The target is a glutaredoxin domain-containing protein from Pentapetalae, a group of flowering plants. The site is a mostly helical surface where hydrophobic side chains lie among polar and basic ones, bordered by loops.

Target sequence: MDLITSMVAERPVVIFSKSTCCLSHSMTTLIRSFGANPTIYELDEMTNGQPIESALLQMGCQPSVPAVFIGQKFIGGSKRVMSLHLRNELVPLLINARAIWI

Starting binder, a 77-residue minibinder: EEEDEEERAKRAEIAERAFRTMAIFAATFIRLISRRGKSPEERRKAFERFFREFREVVKEEGEVADEIFDAFMRMIQ

The two are predicted to dock like this:
Amino acid sequence: MDLITSMVAERPVVIFSKSTCCLSHSMTTLIRSFGANPTIYELDEMTNGQPIESALLQMGCQPSVPAVFIGQKFIGGSKRVMSLHLRNELVPLLINARAIWI
Amino acid sequence: EEEDEEERAKRAEIAERAFRTMAIFAATFIRLISRRGKSPEERRKAFERFFREFREVVKEEGEVADEIFDAFMRMIQ
């Protein structure tokens, strides 16, 4: 079982973060502003954080955080999420994953 | 030329979203950094990645994006 796959299973939105990363927390705030309740993994506060970070890096997420998953699909880091938001494409992804209610 | 109003409105909508996004990120960064008592140098470093990435995204959305970025840079100096 892929470690990341198990961590995002059955969770509409997952954000991998670090408590020291202001950009990850800004991303969390942005997503919450639409009414979503993301599951947050603060990797620097987890005993198994290093294997998780290594897996994110292997997926091509560099820097490793923030890493945003919507509907169990890797959406991308901060740049990609910002781009989706500016194009009005972020909220539809959240709705489709049932991360936010009507 | 006939489509200038529609294109102008579309760019204005993108610019408004970019400004609001910038405001959210800036407010979040300031709140987090202020609570941690960071030095001016540490504050600049924390914003560095955000500004680099945001500028790239905003530039991809056209010339209006450059205007917003310049206004924000003046605000934080």

Two binder helices cover the site, from the target's C22 and L23 to its M82 and L86. All structures and binding effects here are predictions, not measurements. Each mutant is built on the baseline, the best design so far, and compared with it.

## I24M and F54Y

What happens when binder I24, which grazes target T29 and L30, becomes methionine, and F54, against target M82, becomes tyrosine? Predicted binding is about the same, so neither substitution is kept. M24 packs more fully and Y54 still meets M82, but binder T28 and R49 lose packing, which may offset any gain.

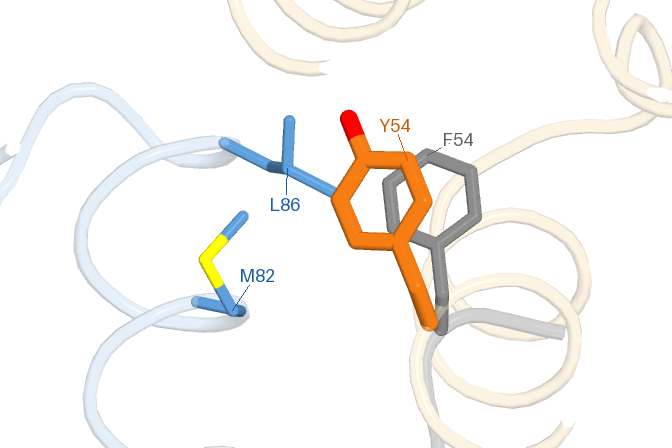
F54Y near target M82 and L86, with the old side chain gray, the new one orange and target residues blue. Dashes in these pictures mark polar contacts in a single prediction; only those that persist from model to model count as bonds in the text.

## K45R

Does arginine make a difference at binder K45, which has no steady target contact? The mutant is predicted to bind about as tightly, and the baseline stays. R45 keeps the positive charge and finds no lasting partner either.

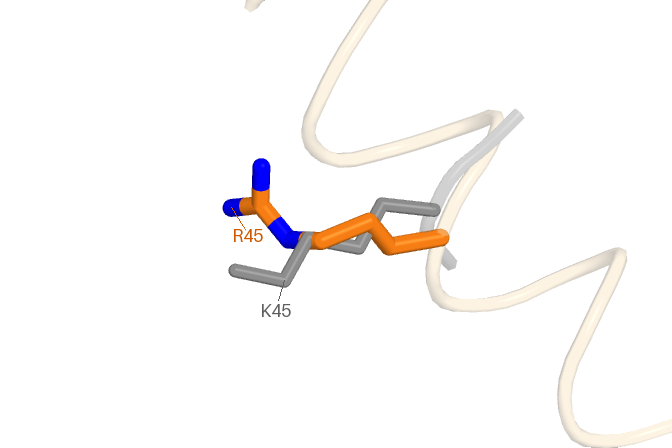
K45R, with no target residue close enough to draw.

## R49K

How does lysine fare in place of binder R49, which packs against target L23 and P63 and hydrogen-bonds to the V65 backbone? The mutant is less likely to bind, by the model, and is dropped. It has no reliable docked position. Charge alone seems insufficient: lysine is shorter and lacks arginine's flat guanidinium group, with its several hydrogen-bond donors.

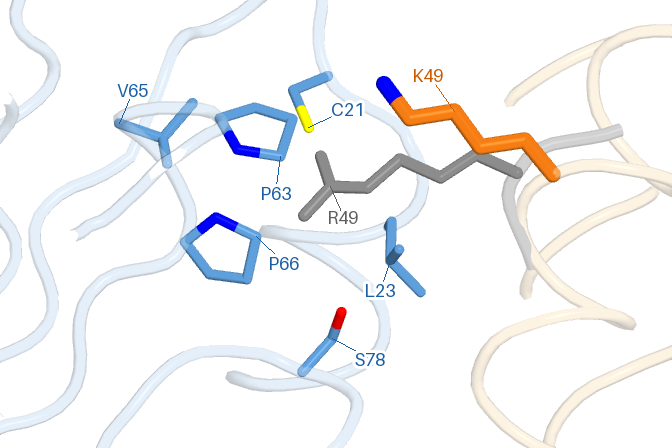
R49K laid onto the earlier pose, near target L23, P63, V65 and S78.

## R36E

What follows from reversing the charge of binder R36, which hydrogen-bonds to the backbone of target S19? Predicted binding hardly changes, and the baseline stands. E36 makes no steady contact, suggesting that this bond contributes little.

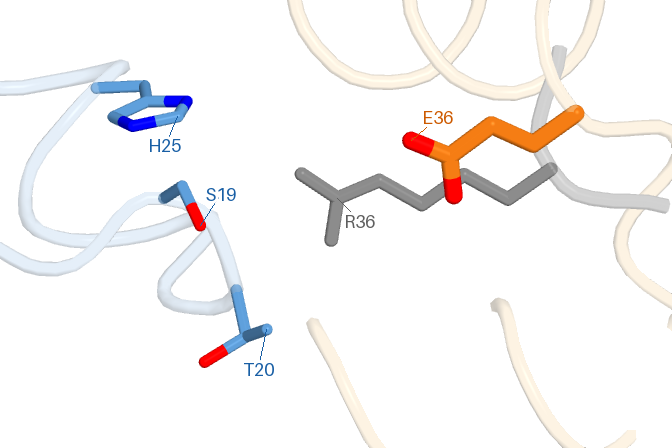
R36E near target S19, T20 and H25.

## A18L

What does leucine do at binder A18, which rests against target L86? It is predicted to stabilize the complex greatly, and the mutant becomes the baseline. L18 meets the same residue, probably burying more of its hydrophobic surface. Nearby, binder R17 gains packing and a backbone hydrogen bond with target H85, while binder T21 lets go of H85. Binder R20 also gains a hydrogen bond to target S33.

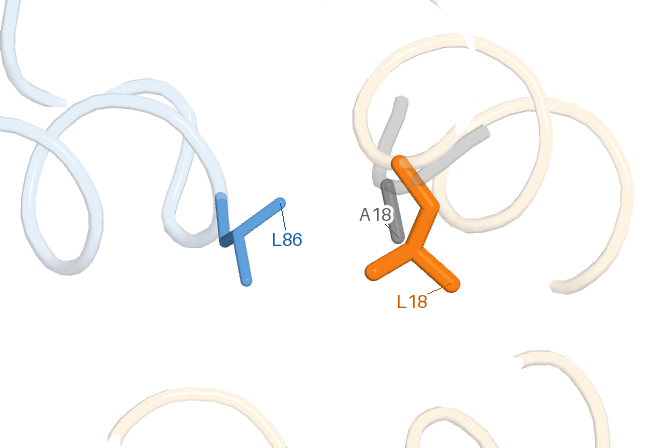
A18L beside target L86.

## L32F and V57L

What if binder L32, on target C22 and H25, becomes phenylalanine, while V57, on target K79, M82 and S83, becomes leucine? Predicted binding is weaker, and both are discarded. F32 adds target S19, T20 and C21, but the binder shifts, with L57 now against target L23, S78 and K79. The new hydrogen bonds from binder R17 and R20 disappear. Crowding may be responsible, though the pair does not show from which substitution.

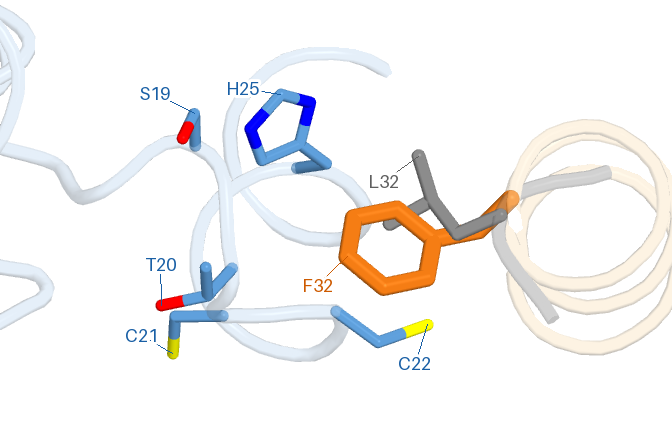
L32F near target S19, T20, C21, C22 and H25.

## F29S and I33F

What comes of serine at binder F29, which packs on target C22, together with phenylalanine at I33, which has no steady contact? The mutant is predicted to bind more tightly, and both join A18L in the baseline. S29 only brushes C22, F33 has no lasting target contact, and binder F25 gains target L23. These contacts do not clearly explain the gain, and neither substitution can be credited alone.

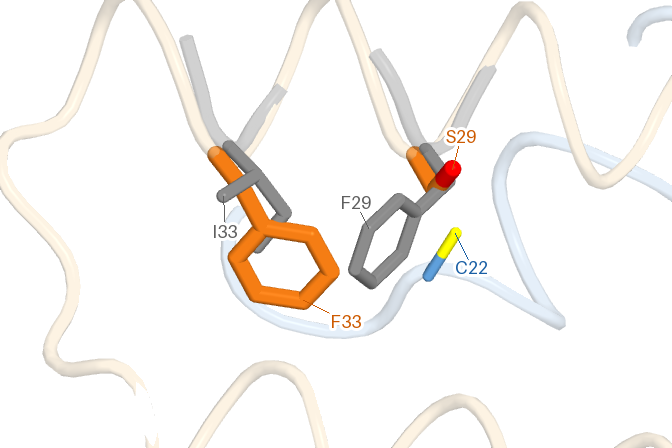
F29S and I33F, with target C22.

## L32F and F54M

How does L32F, at the contact with target C22 and H25, combine with methionine at binder F54, now against target M82 and L86? Predicted binding stays level, so neither is adopted. F32 again reaches target S19 through C21, while M54 keeps only M82. The effects could be small or could cancel.

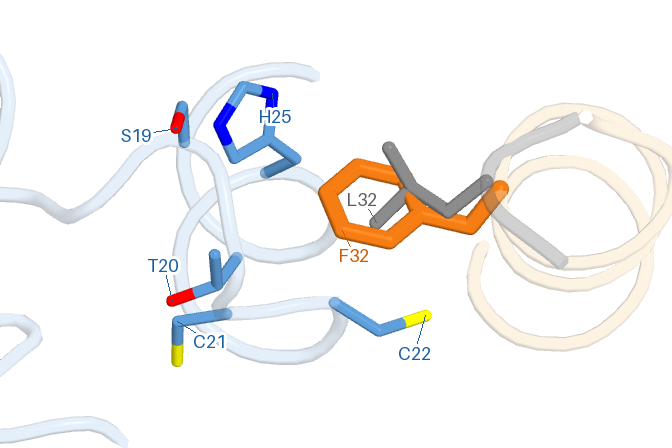
L32F beside target residues S19 through C22 and H25.

## K10R and L32F

What about arginine at binder K10, which lacks steady target contact, paired with L32F over target C22 and H25? The complex is predicted to be about as stable, and the baseline remains. R10 finds no partner, and F32 spreads onto the S19 loop. Binder F50 gains target L23, but binder E61 loses its salt bridge to target R87.

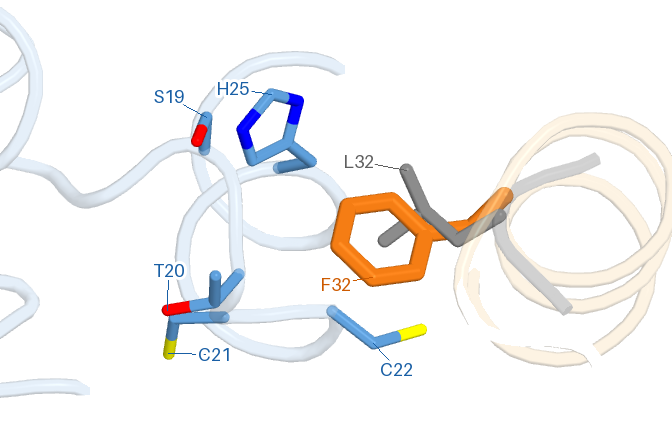
L32F against target S19, T20, C21, C22 and H25.

## E16A

What is the effect of alanine at binder E16, another residue without a steady target partner? Predicted binding is essentially unchanged, and the substitution is not kept. A16 has no partner either, so this negative charge appears unimportant to the interface.

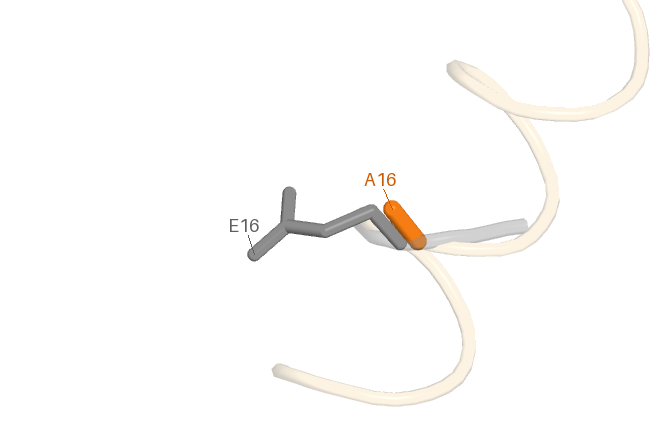
E16A, with no target residue within drawing range.

## F54W

How does tryptophan behave at binder F54, which lies against target M82 and L86? It is predicted to destabilize the complex and is rejected. W54 touches the same two residues, so the contacts offer no explanation. Since tyrosine and methionine were tolerated in earlier pairs, the double ring may be too bulky.

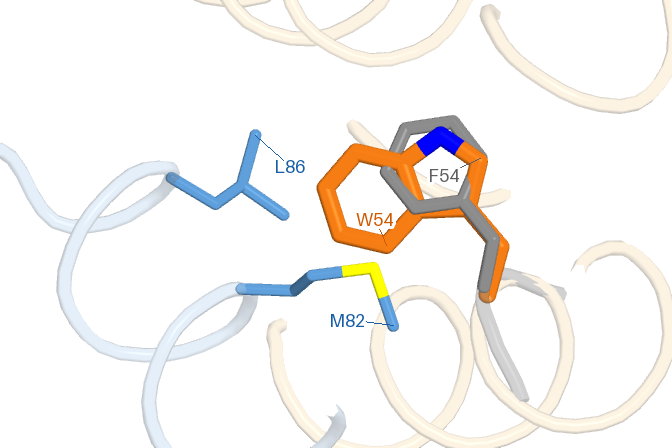
F54W beside target M82 and L86.

## T28S and V57L

What happens with serine at binder T28, on target C22 and H25, plus leucine at V57, on target K79, M82, S83 and L86? Predicted binding is much weaker, and both are dropped. The binder shifts: S28 moves to target S26, and L57 leaves S83 and L86 while picking up S78. Both mutants containing V57L move and lose the same R17 and R20 hydrogen bonds, suggesting that leucine fits poorly, though it is never tested alone.

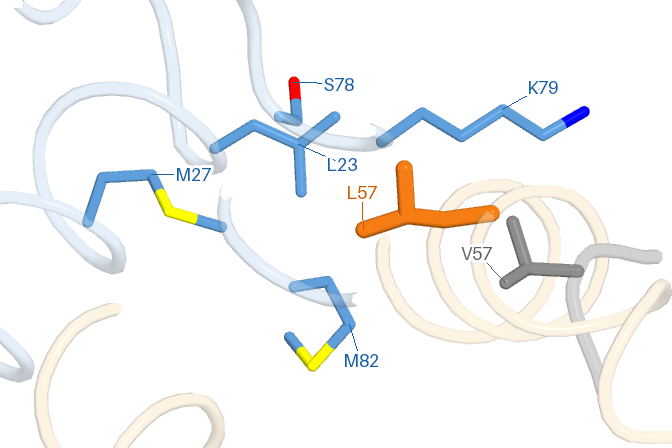
V57L near target L23, S78, K79 and M82, with the old binder laid onto the new pose.

## R20P and L32F

What if binder R20, which hydrogen-bonds to target S33 and packs on F34, becomes proline, alongside L32F at target C22 and H25? The mutant is far less likely to bind, by the model, and is set aside. F32 adds target T20 and C21, but P20 has no steady contact, and binder R17 loses packing and a backbone hydrogen bond with target H85. Proline lacks a backbone NH and may distort the first helix.

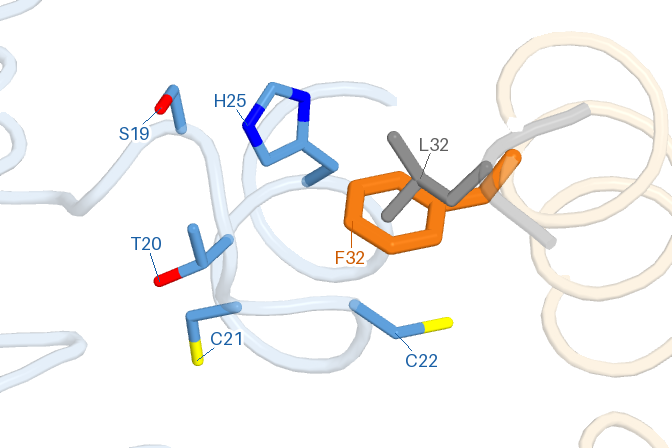
L32F with nearby target S19, T20, C21, C22 and H25.

## L32F

What does phenylalanine do by itself at binder L32, against target C22 and H25? It leaves predicted binding about where it was and is not retained. The ring adds target S19, T20 and C21, while binder T28 trades target C22 for S26. More contact need not mean a better design. This result also points to R20P as the main liability in the previous mutant.

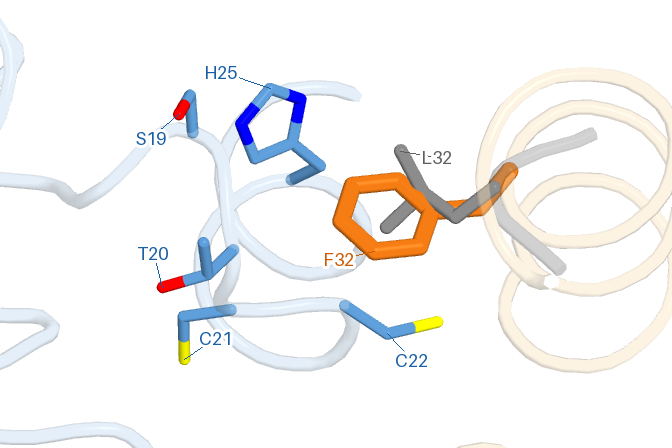
L32F and target residues S19 through C22 and H25.

## R31K and E61Q

What follows from lysine at binder R31, which skims target T29, and glutamine at E61, which packs on target L86 and R87 and forms a salt bridge with R87? The mutant is predicted to bind about equally well, so the baseline holds. K31 has no steady contact. Q61 leaves R87 but packs on L86 and hydrogen-bonds to its backbone, perhaps compensating for the lost salt bridge.

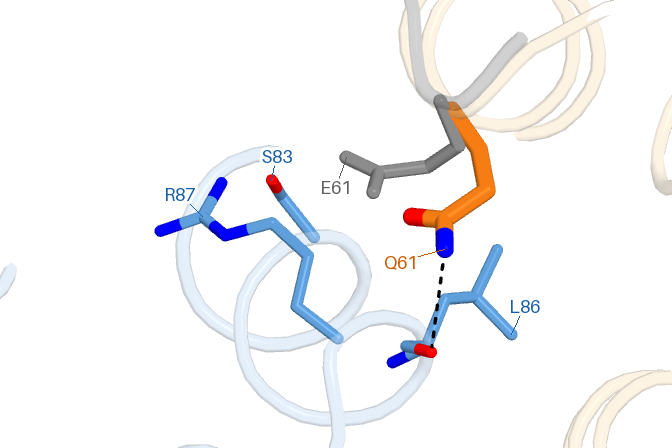
E61Q near target S83, L86 and R87.

## F54M

How does methionine alone fare at binder F54, against target M82 and L86? Predicted binding is similar, and phenylalanine stays. M54 loses L86 but retains M82, so a flexible hydrophobic chain seems able to stand in for the ring.

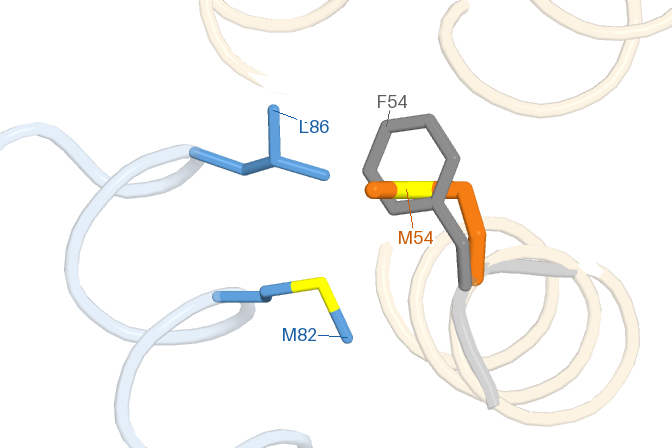
F54M next to target M82 and L86.

## R49Y

What does tyrosine do at binder R49, which packs on target L23 and P63 and hydrogen-bonds to S78 and the V65 backbone? The mutant is predicted to bind more weakly and is discarded. Y49 keeps only L23, and binder F50 loses target M82. Like lysine, tyrosine apparently cannot reproduce arginine's combination of reach and hydrogen bonding.

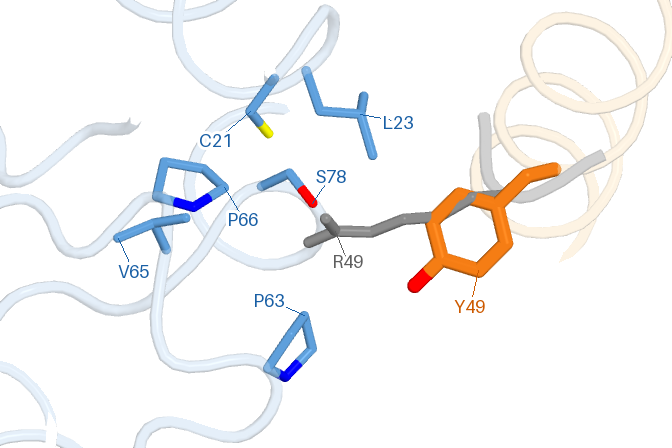
R49Y near target L23, P63, V65 and S78.

## R31F and V58E

What comes of phenylalanine at binder R31 and glutamate at V58, which only lightly touch target T29 and L86, respectively? The pair is predicted to destabilize the complex severely, and neither is kept. The model finds no dependable placement for the binder. A charge near hydrophobic L86, or between the binder's helices, could be costly, but R31F may also contribute.

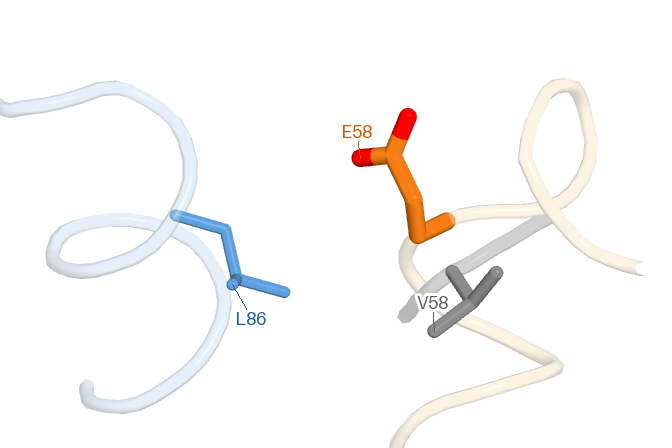
V58E beside target L86.

## L32N and A46P

What happens with asparagine at binder L32, on target C22 and H25, and proline at A46, which grazes C22? Predicted binding is weaker, and the baseline is retained. N32 makes only faint contact with its two partners, and P46 still just grazes C22. Lost hydrophobic packing, proline strain in the second helix, or both could be responsible.

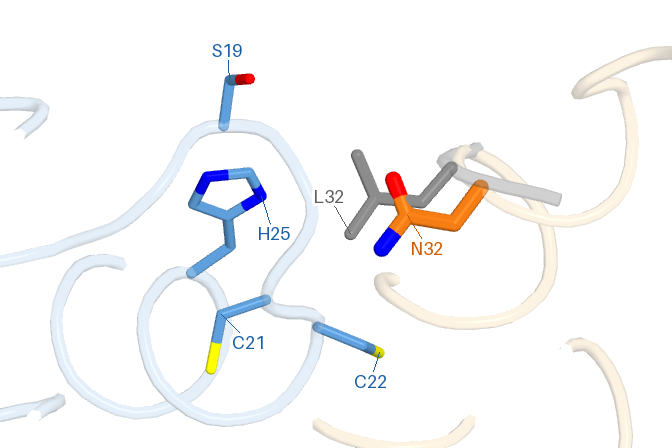
L32N near target S19, C21, C22 and H25.

## What the target wants

The best design carries A18L, F29S and I33F. It is predicted to bind far more tightly than the start, with a confidently modelled interface.

Final sequence: EEEDEEERAKRAEIAERLFRTMAIFAATSIRLFSRRGKSPEERRKAFERFFREFREVVKEEGEVADEIFDAFMRMIQ

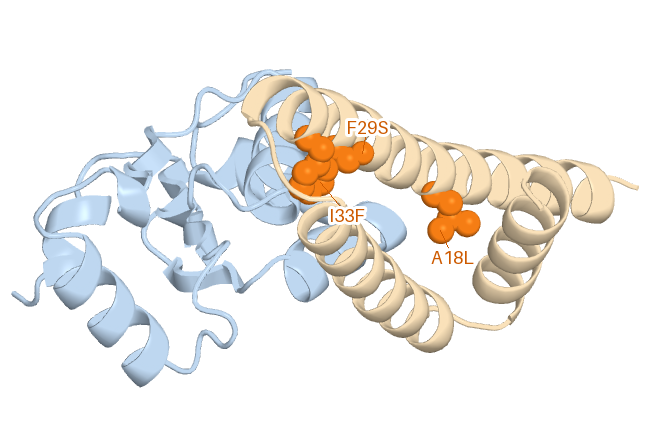
The whole final complex, with the target pale blue, the binder pale orange and side chains that differ from the start as orange spheres.

The predictions favor well-fitted hydrophobic side chains around target M82 and L86: leucine at binder position 18, phenylalanine or methionine at 54, and probably valine at 57. Over target C22 and H25, leucine and phenylalanine serve equally at binder position 32. S29 and F33 are favored as a pair.

Among polar contacts, the predictions most clearly favor binder R49, which reaches the target's V65 backbone and S78. Binder R17 and R20 hydrogen-bond to target H85 and S33, and binder E53 and E56 meet target S78 and K79, though none of these four is tested alone. Binder positions 10, 16, 36, 45 and 61 tolerate the substitutions tried.

The predictions argue against lysine or tyrosine at 49, tryptophan at 54 and proline at 20. Leucine at 57 and the pairs R31F with V58E and L32N with A46P are also best avoided, although their individual effects remain unresolved.